The target is a tetratricopeptide repeat protein from Eubacteriales.

Target sequence: MLEKVIDTYYKGKLSLIKEMSTNNFQIIDEVQVYDNGYLTTKVNYLKAQLEEVMNELNIAITYEKKDKYTSERIEALNRQKEELIFSMCFYASNGLNSLDMCRNMLNGTTEEFKTCIDALISYKNNEIETAFKLFHKYFSETNKIPKHYLINKIYGLILKKYGQDEMAITLLQEAAAKKPQDIEVHKMLYELYERNGLKQELEVEKIAINLLGGTL

Starting minibinder sequence: MTEDEIKRLQFRAAALEFAQIIKDIKENGKLTPEGERRFERLMREIKATGNEAMYRYFSWLFEAFIEKLNR

This is the structural model for those sequences.
């Protein structure tokens, strides 16, 4: 039984690896960006999940016993809410023409969240220094490293460009964990590990890049 | 030590063990019962850290490697 479960995982992973063997993260993103019907469906699905999480939050805050268990549940629900909002922005920005539109759809969100969206917009407009300053402002104001894939990748890339290697590695590791098929993230990690003498981590990235059909 | 420093050290330790497991599999030309037990131990240790991202990362990578090996 465990062997059948493992075998099923391997077949599923092989199919995903074959998709990634076209060796172009941008091809995968371009397919998702240009299929507006698919992206709209994803955003609507995420909106429904967000509404469910917000309803559960309201129930927990309003009706549940005020104890440690309820406090931990509320904290977990708030993290889930945050993740859903970032996911909605990711899918909306890839298919709905602009991050400006995504940002306006999220009226009532925190100024910290809007700062991250403004940073992404700056990056898309090739305003790298502005994007860096906005991401730094987000970190300064929240004292948290963002947990959303797109933010992790882009902020990590910018940090790498500016020589902030420890933080760049942290963010890009989070991105790789969320989307392990993204060969661009692995190549950025490879470069960072190499120039910092992190040989064990470098060897793992060699394996990842080879599996994804890339070259060093 | 900060939480971030602990996570980095845990990731480095896992990377070292993972790379050795892969090296041994390559030298044997197959996944042996000992190699399987070693990987399962590594994954239990990673799970014990509570770092789900690290667990998913190494699980995915191992599974992908074994699929390629069995081709």
């Amino acid at each position: 039984m465990l062997e059948k479960v493992i075998d099923t995982y391997y077949k599923g992973k092989l199919s995903l690896i074959k998709e990634m063997s076209t060796n172009n993260f941008q091809i995968i993103d371009e397919v998702q960006v240009y299929d507006n019907g698919y992206l709209t469906t994803k955003v609507n699905y995420l909106k429904a999940q967000l509404e469910e999480v917000m309803n559960e939050l309201n129930i927990a805050i309003t009706y549940e016993k005020k104890d440690k268990y309820t406090s931990e549940r509320i904290e977990a629900l708030n993290r889930q809410k945050e993740e859903l909002i970032f996911s909605m922005c990711f899918y909306a920005s890839n298919g709905l023409n602009s991050l400006d539109m995504c940002r306006n759809m999220l009226n009532g969100t925190t100024e910290e969240f809007k700062t991250c969206i403004d940073a992404l917009i700056s990056y898309k407009n090739n305003e790298i220094e502005t994007a860096f300053k906005l991401f730094h402002k987000y970190f300064s104001e929240t004292n948290k490293i963002p947990k959303h894939y797109l933010i992790n990748k882009i902020y990590g890339l910018i940090l790498k460009k500016y020589g902030q290697d420890e933080m760049a590695i942290t963010l890009l590791q989070e991105a790789a964990a969320k989307k392990p098929q993204d060969i661009e993230v692995h190549k950025m990690l490879y470069e960072l590990y190499e120039r910092n003498g992190l040989k064990q981590e470098l060897e793992v990235e060699k394996i990842a890049i080879n599996l994804l059909g890339g070259t060093l | 030590m900060t939480e971030d420093e602990i996570k980095r050290l845990q990731f480095r330790a896992a990377a070292l063990e993972f790379a050795q497991i892969i090296k041994d599999i390559k030298e044997n030309g197959k996944l042996t019962p000992e190699g399987e037990r070693r990987f399962e131990r590594l994954m239990r240790e990673i799970k014990a850290t509570g770092n789900e991202a690290m667990y998913r990362y190494f699980s995915w990578l191992f599974e992908a490697f074994i699929e390629k090996l069995n081709r």

All structures here are computed rather than measured, so read every effect on binding as a prediction.

The first design changes the binder's Leu61 to Arg. This leucine lies on helix 3 and packs against Ile207, Ala208 and Leu211 of the target. The variant's predicted binding falls far short of the starting design's. No reliable bound arrangement emerges, so its contacts cannot be read. The likely problem is that a long, charged side chain faces a nonpolar patch that cannot compensate it for the water it must shed.

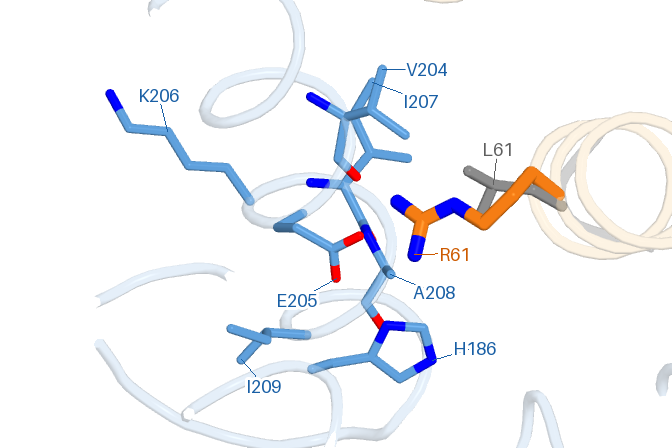
Leu61 to Arg, overlaid on the earlier pose, with the old side chain in gray, the new one in orange and target residues including Val204, Ile207 and Ala208 in blue. The close-ups each come from a single predicted structure, whose polar contacts are dashed; the text counts only contacts that most of the models share.

Returning to the starting design, the next one combines Leu16 to Ser with Leu61 to Asp. Leu16, on helix 1, rests against the target's Gln200, while Leu61 meets the nonpolar patch just described. The predicted effect is a much looser hold on the target, and again the binder finds no dependable placement. Either substitution could be responsible, but the arginine result suggests that position 61 is a poor place for a charge.

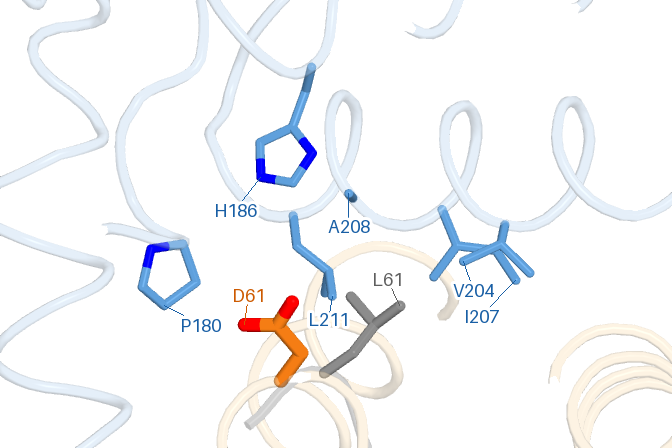
Leu61 to Asp, overlaid on the earlier pose, near target residues including Ile207, Ala208 and Leu211.

Two substitutions on helix 1 follow, Arg8 to Tyr and Leu16 to Gln. Arg8 only grazes the target's Glu166 and Thr170, and Leu16 contacts Gln200. Together they are predicted to reduce affinity sharply, and the modeled complex is too uncertain to interpret. Removing a positive charge near Glu166 may hurt, as may making position 16 polar, but this design cannot separate the two.

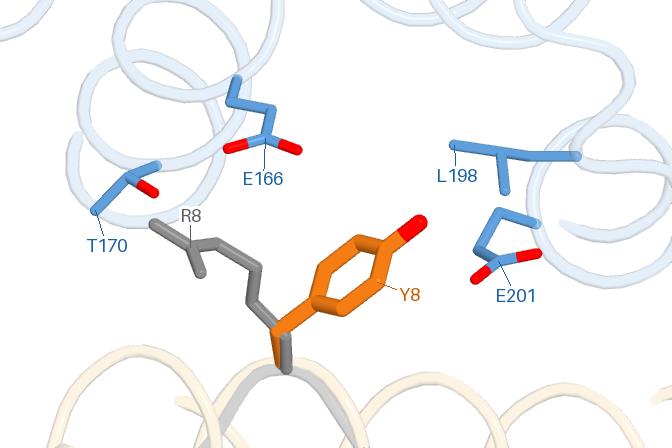
Arg8 to Tyr, overlaid on the earlier pose, with the target's Glu166, Thr170, Leu198 and Glu201.

On helix 3, the next design pairs Phe58 to Tyr with Phe65 to Gln. Phe58 lies against the target's Val204, and Phe65 brushes Leu211. With these substitutions, the binder is expected to bind far less tightly. It shifts on the target, with Tyr58 still on Val204, Gln65 in faint contact with Ile207 and Leu211, and Arg8 gaining a salt bridge to Glu166. These contacts do not explain so large a drop. Both substitutions add polarity beside nonpolar target residues, which may cost more than the salt bridge returns.

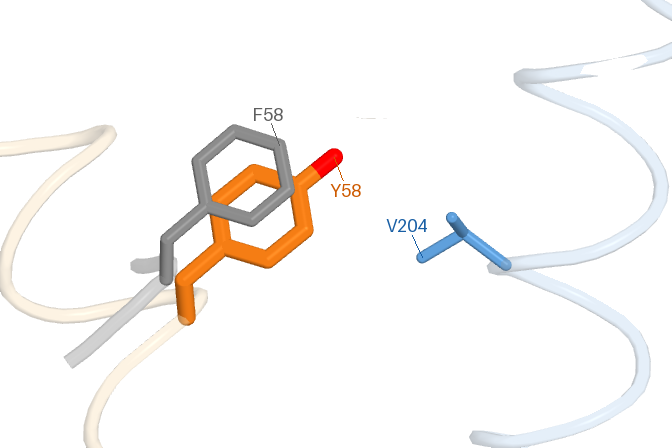
Phe58 to Tyr beside the target's Val204.

Now Phe65 to Glu is tried alone, replacing the ring that lightly touches the target's Leu211. In the prediction, this variant greatly underperforms the starting design, and it has no well-defined position on the target. A light contact evidently does not make a residue dispensable. Both designs with a polar residue at 65 fare badly, so the phenylalanine may shelter the edge of the nonpolar patch or support the binder's own fold.

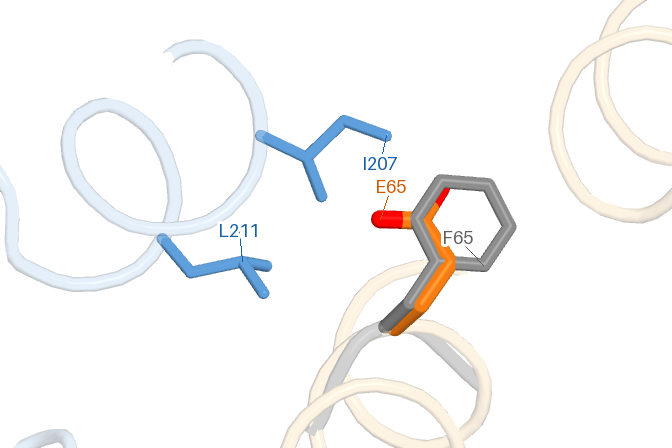
Phe65 to Glu, overlaid on the earlier pose, near the target's Ile207 and Leu211.

The next substitution is Ala15 to Ser, at a helix 1 position that sits against the target's Gln200 and Glu201. The computed hold on the target is tighter, making this the best design so far, and Ser15 is carried forward. The serine touches the same residues while the binder settles into a different pose. A small hydroxyl-bearing side chain plausibly suits these polar neighbors without crowding them. No new hydrogen bond appears, however, so the contacts leave the gain unexplained.

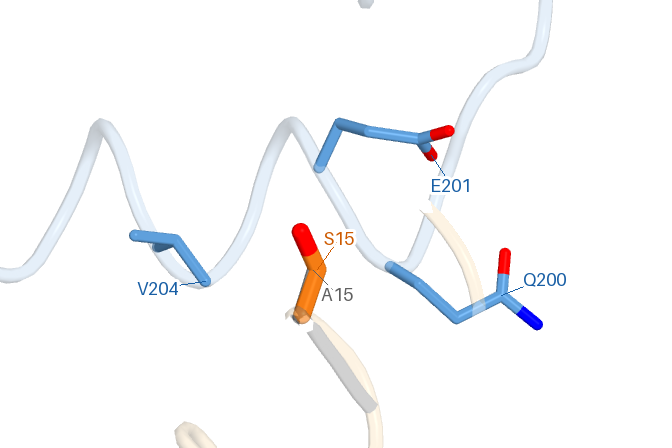
Ala15 to Ser, with the old binder overlaid on the new pose, beside the target's Gln200, Glu201 and Val204.

Onto this Ser15 background go Leu9 to Lys and Tyr57 to Phe. Leu9, on helix 1, has no lasting contact with the target. Tyr57, on helix 3, packs against the target's Ala176, Ala177 and Val204 and hydrogen bonds to Glu205. The pair is predicted to be affinity-neutral and is not kept. Lys9 also stays clear of the target. Phe57 lacks the hydroxyl and loses the hydrogen bond, but in a shifted pose it meets His186 and Val204, while the binder's Leu61 gains contact with Ile207. The new packing may offset what is lost.

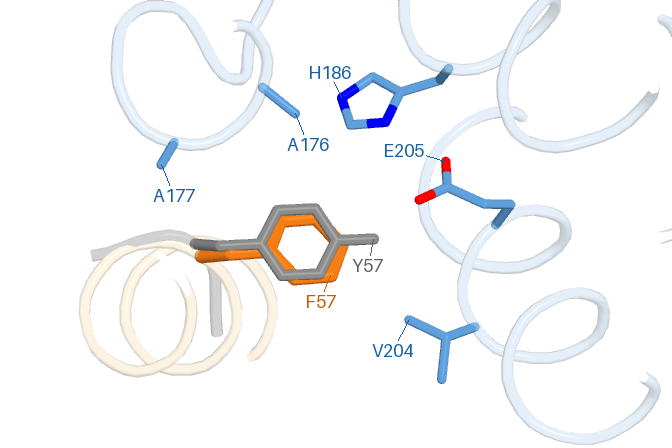
Tyr57 to Phe among the target's Ala176, Ala177, His186, Val204 and Glu205.

Another design changes Leu16 to Phe, at the position resting on the target's Gln200. The binder is expected to bind about as tightly as the best design so far, so leucine stays. Phe16 still lies against Gln200, although the pose moves and the binder's Tyr57 loses touch with Ala177. The ring seems to do the same job as leucine. This fits a preference for a nonpolar side chain here, though serine and glutamine were only tried alongside other substitutions.

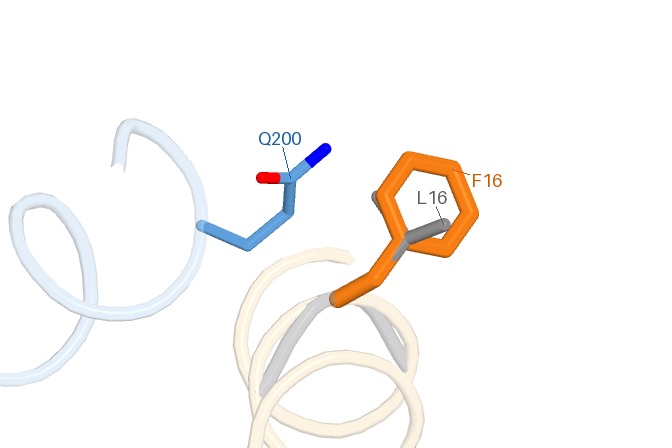
Leu16 to Phe, with the old binder overlaid on the new pose, next to the target's Gln200.

Tyr57 to Phe returns, this time with Glu36 to Gln. Glu36, on helix 2, makes no persistent target contact, while Tyr57 has its packing and its hydrogen bond to the target's Glu205. This variant's predicted binding parallels that of the best design so far, and neither substitution is retained. Gln36 remains out of contact, and Phe57 again lies on His186 and Val204. As the binder shifts, its Leu61 picks up Ile207 and its Phe18 leaves Val204. The two similar results suggest that the hydroxyl at 57 is optional when the aromatic ring remains.

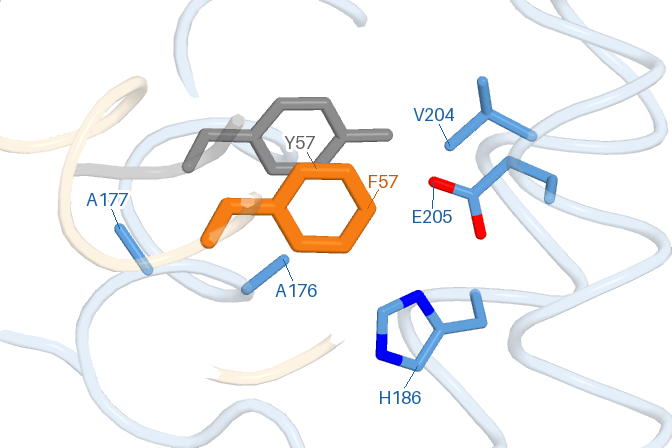
Tyr57 to Phe, from the design that also carries Gln36, with the target's Ala176, Ala177, His186, Val204 and Glu205.

Next come Phe11 to Tyr and Phe18 to Met, both on helix 1. Phe11 packs against the target's Gln173 and Glu201, and Phe18 against Val204. The modeled effect is a tighter hold, so both substitutions join Ser15 in the best design so far. Tyr11 keeps the same partners, whereas Met18 has no regular contact with the target. The pose changes, and with it the contacts of helix 3: Ala53 reaches the target's Glu174 and Tyr57 gains a hydrogen bond to His186. At the same time, Tyr57 leaves Ala176, Phe58 leaves Val204 and Trp60 leaves Gln181. Tyrosine may suit the polar surroundings of position 11, or the flexible methionine may let the binder seat itself better. Neither substitution is tried alone, so the credit belongs to the pair.

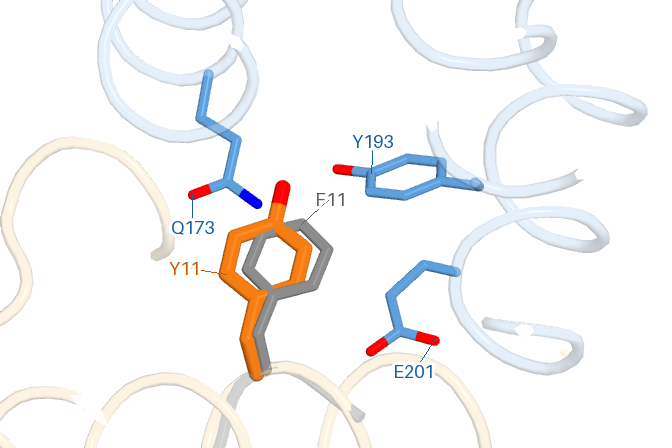
Phe11 to Tyr, with the old binder overlaid on the new pose, near the target's Gln173, Tyr193 and Glu201.

From there, a design reverses two charges with Arg12 to Asp and Glu40 to Lys. Arg12, on helix 1, lies against the target's Gln200 and Glu201 and forms a salt bridge with the latter. Glu40, on helix 2, has no stable target contact. The combination is computed to leave affinity essentially unchanged and is set aside. Asp12 keeps the packing and makes a backbone hydrogen bond to Glu201, but it also brings like charges close together. Lys40 does not engage the target. The salt bridge may be worth less than it looks, as is common where water competes for charged groups.

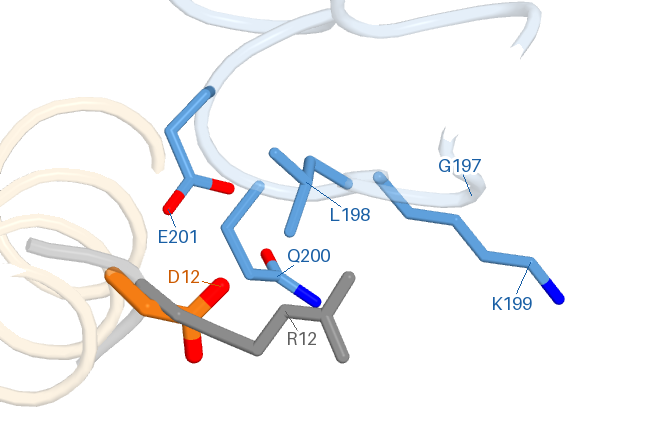
Arg12 to Asp beside target residues including Lys199, Gln200 and Glu201.

Glu36 to Gln is then tried by itself, removing a charge from a helix 2 position that does not consistently touch the target. The binder is expected to bind just as tightly as before, and Glu36 stays. The pose shifts, but the glutamine finds no steady partner either. This position probably lies too far outside the interface for its charge to matter.

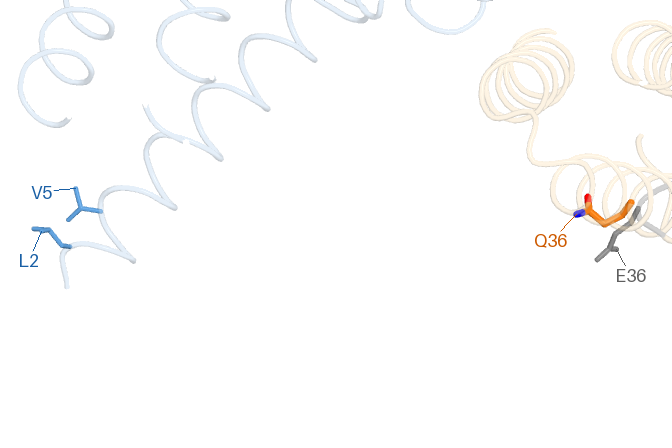
Glu36 to Gln, shown with the target's Leu2 and Val5.

The following design combines Ser15 to Asn with Leu61 to Ile. Ser15 sits against the target's Gln200 and Glu201, and Leu61 against Ile207 and Ala208. Its predicted binding is far poorer than that of the best design so far, and no trustworthy complex is obtained. Asparagine may be too large for a site that accepts alanine and serine. Isoleucine is still nonpolar, but it branches closer to the backbone than leucine and may fit the patch badly. Either or both could account for the loss.

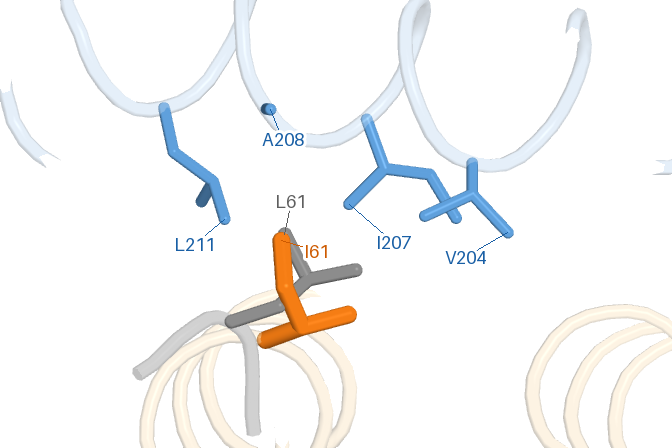
Leu61 to Ile facing the target's Val204, Ile207, Ala208 and Leu211.

Glu63 to Gly removes a helix 3 side chain that leans on the target's Leu14. The predicted hold is neither tighter nor looser, and the substitution is not adopted. Gly63 makes no lasting contact, and the binder moves on the target. The lost contact, between a charged side chain and a leucine, probably contributes little.

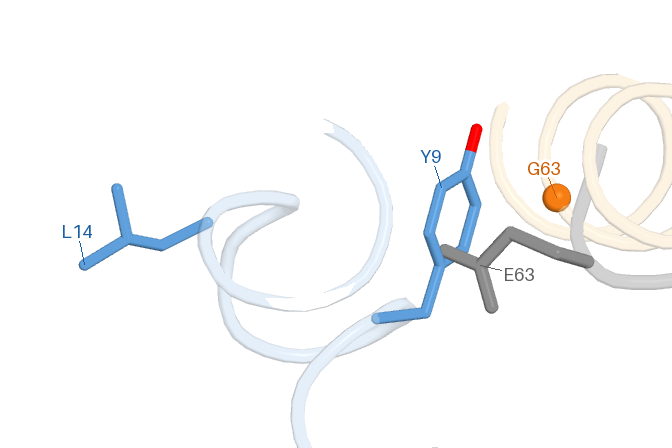
Glu63 to Gly near the target's Tyr9 and Leu14.

Farther along helix 3, a design changes Lys68 to Tyr. The lysine packs against the target's Leu211 and hydrogen bonds to the backbone of Asn210. This is an affinity-neutral substitution in the prediction, so Lys68 remains. In a shifted pose, Tyr68 keeps the contact with Leu211 but not the hydrogen bond. Either the ring's packing makes up the difference, or the bond adds little to begin with.

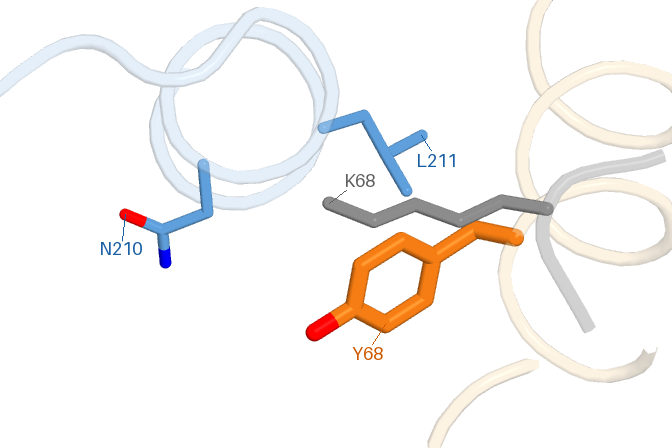
Lys68 to Tyr beside the target's Asn210 and Leu211.

The best design overall carries Phe11 to Tyr, Ala15 to Ser and Phe18 to Met. It is predicted to bind far better than the starting design, and its interface is modeled with confidence.

Final sequence: MTEDEIKRLQYRAASLEMAQIIKDIKENGKLTPEGERRFERLMREIKATGNEAMYRYFSWLFEAFIEKLNR

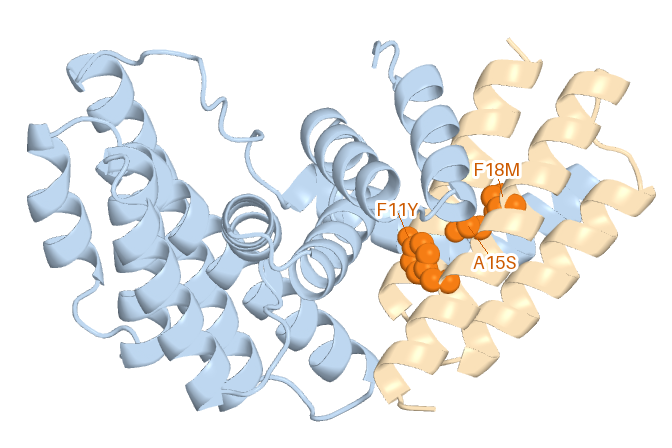
The whole final complex, with the target in pale blue, the binder in pale orange and the side chains that differ from the start as orange spheres.

Against this target, the predictions favor a binder that covers a nonpolar surface with helix 3 and meets a more polar one with helix 1. On helix 3, they favor leucine at 61, against the target's Ile207 and Ala208, and phenylalanine at 65, against Leu211. Position 57 suits an aromatic ring near His186 and Val204, with tyrosine adding hydrogen bonds to His186 and Glu205 that may be optional. The binder's Trp60 on Ile17, Pro180 and Leu212, and its Ile22 on Ile207, extend the nonpolar contact, although neither is varied here.

On helix 1, the predictions favor a small side chain at 15, with serine ahead of alanine beside the target's Gln200 and Glu201, and leucine or phenylalanine at 16. They also favor Tyr11, against Gln173 and Glu201, together with Met18. The binder's Arg8 pairs with Glu166 and may be worth keeping. Positions 9, 12, 36, 40, 63 and 68 appear to tolerate the substitutions tried, even where a salt bridge or hydrogen bond is lost. The clearest thing to avoid is a charge at 61 or 65. On the weaker evidence of paired substitutions, the predictions also argue for caution with polar residues at 16 and 65, tyrosine at 8 or 58, a larger side chain at 15, and even the seemingly mild exchange of leucine for isoleucine at 61.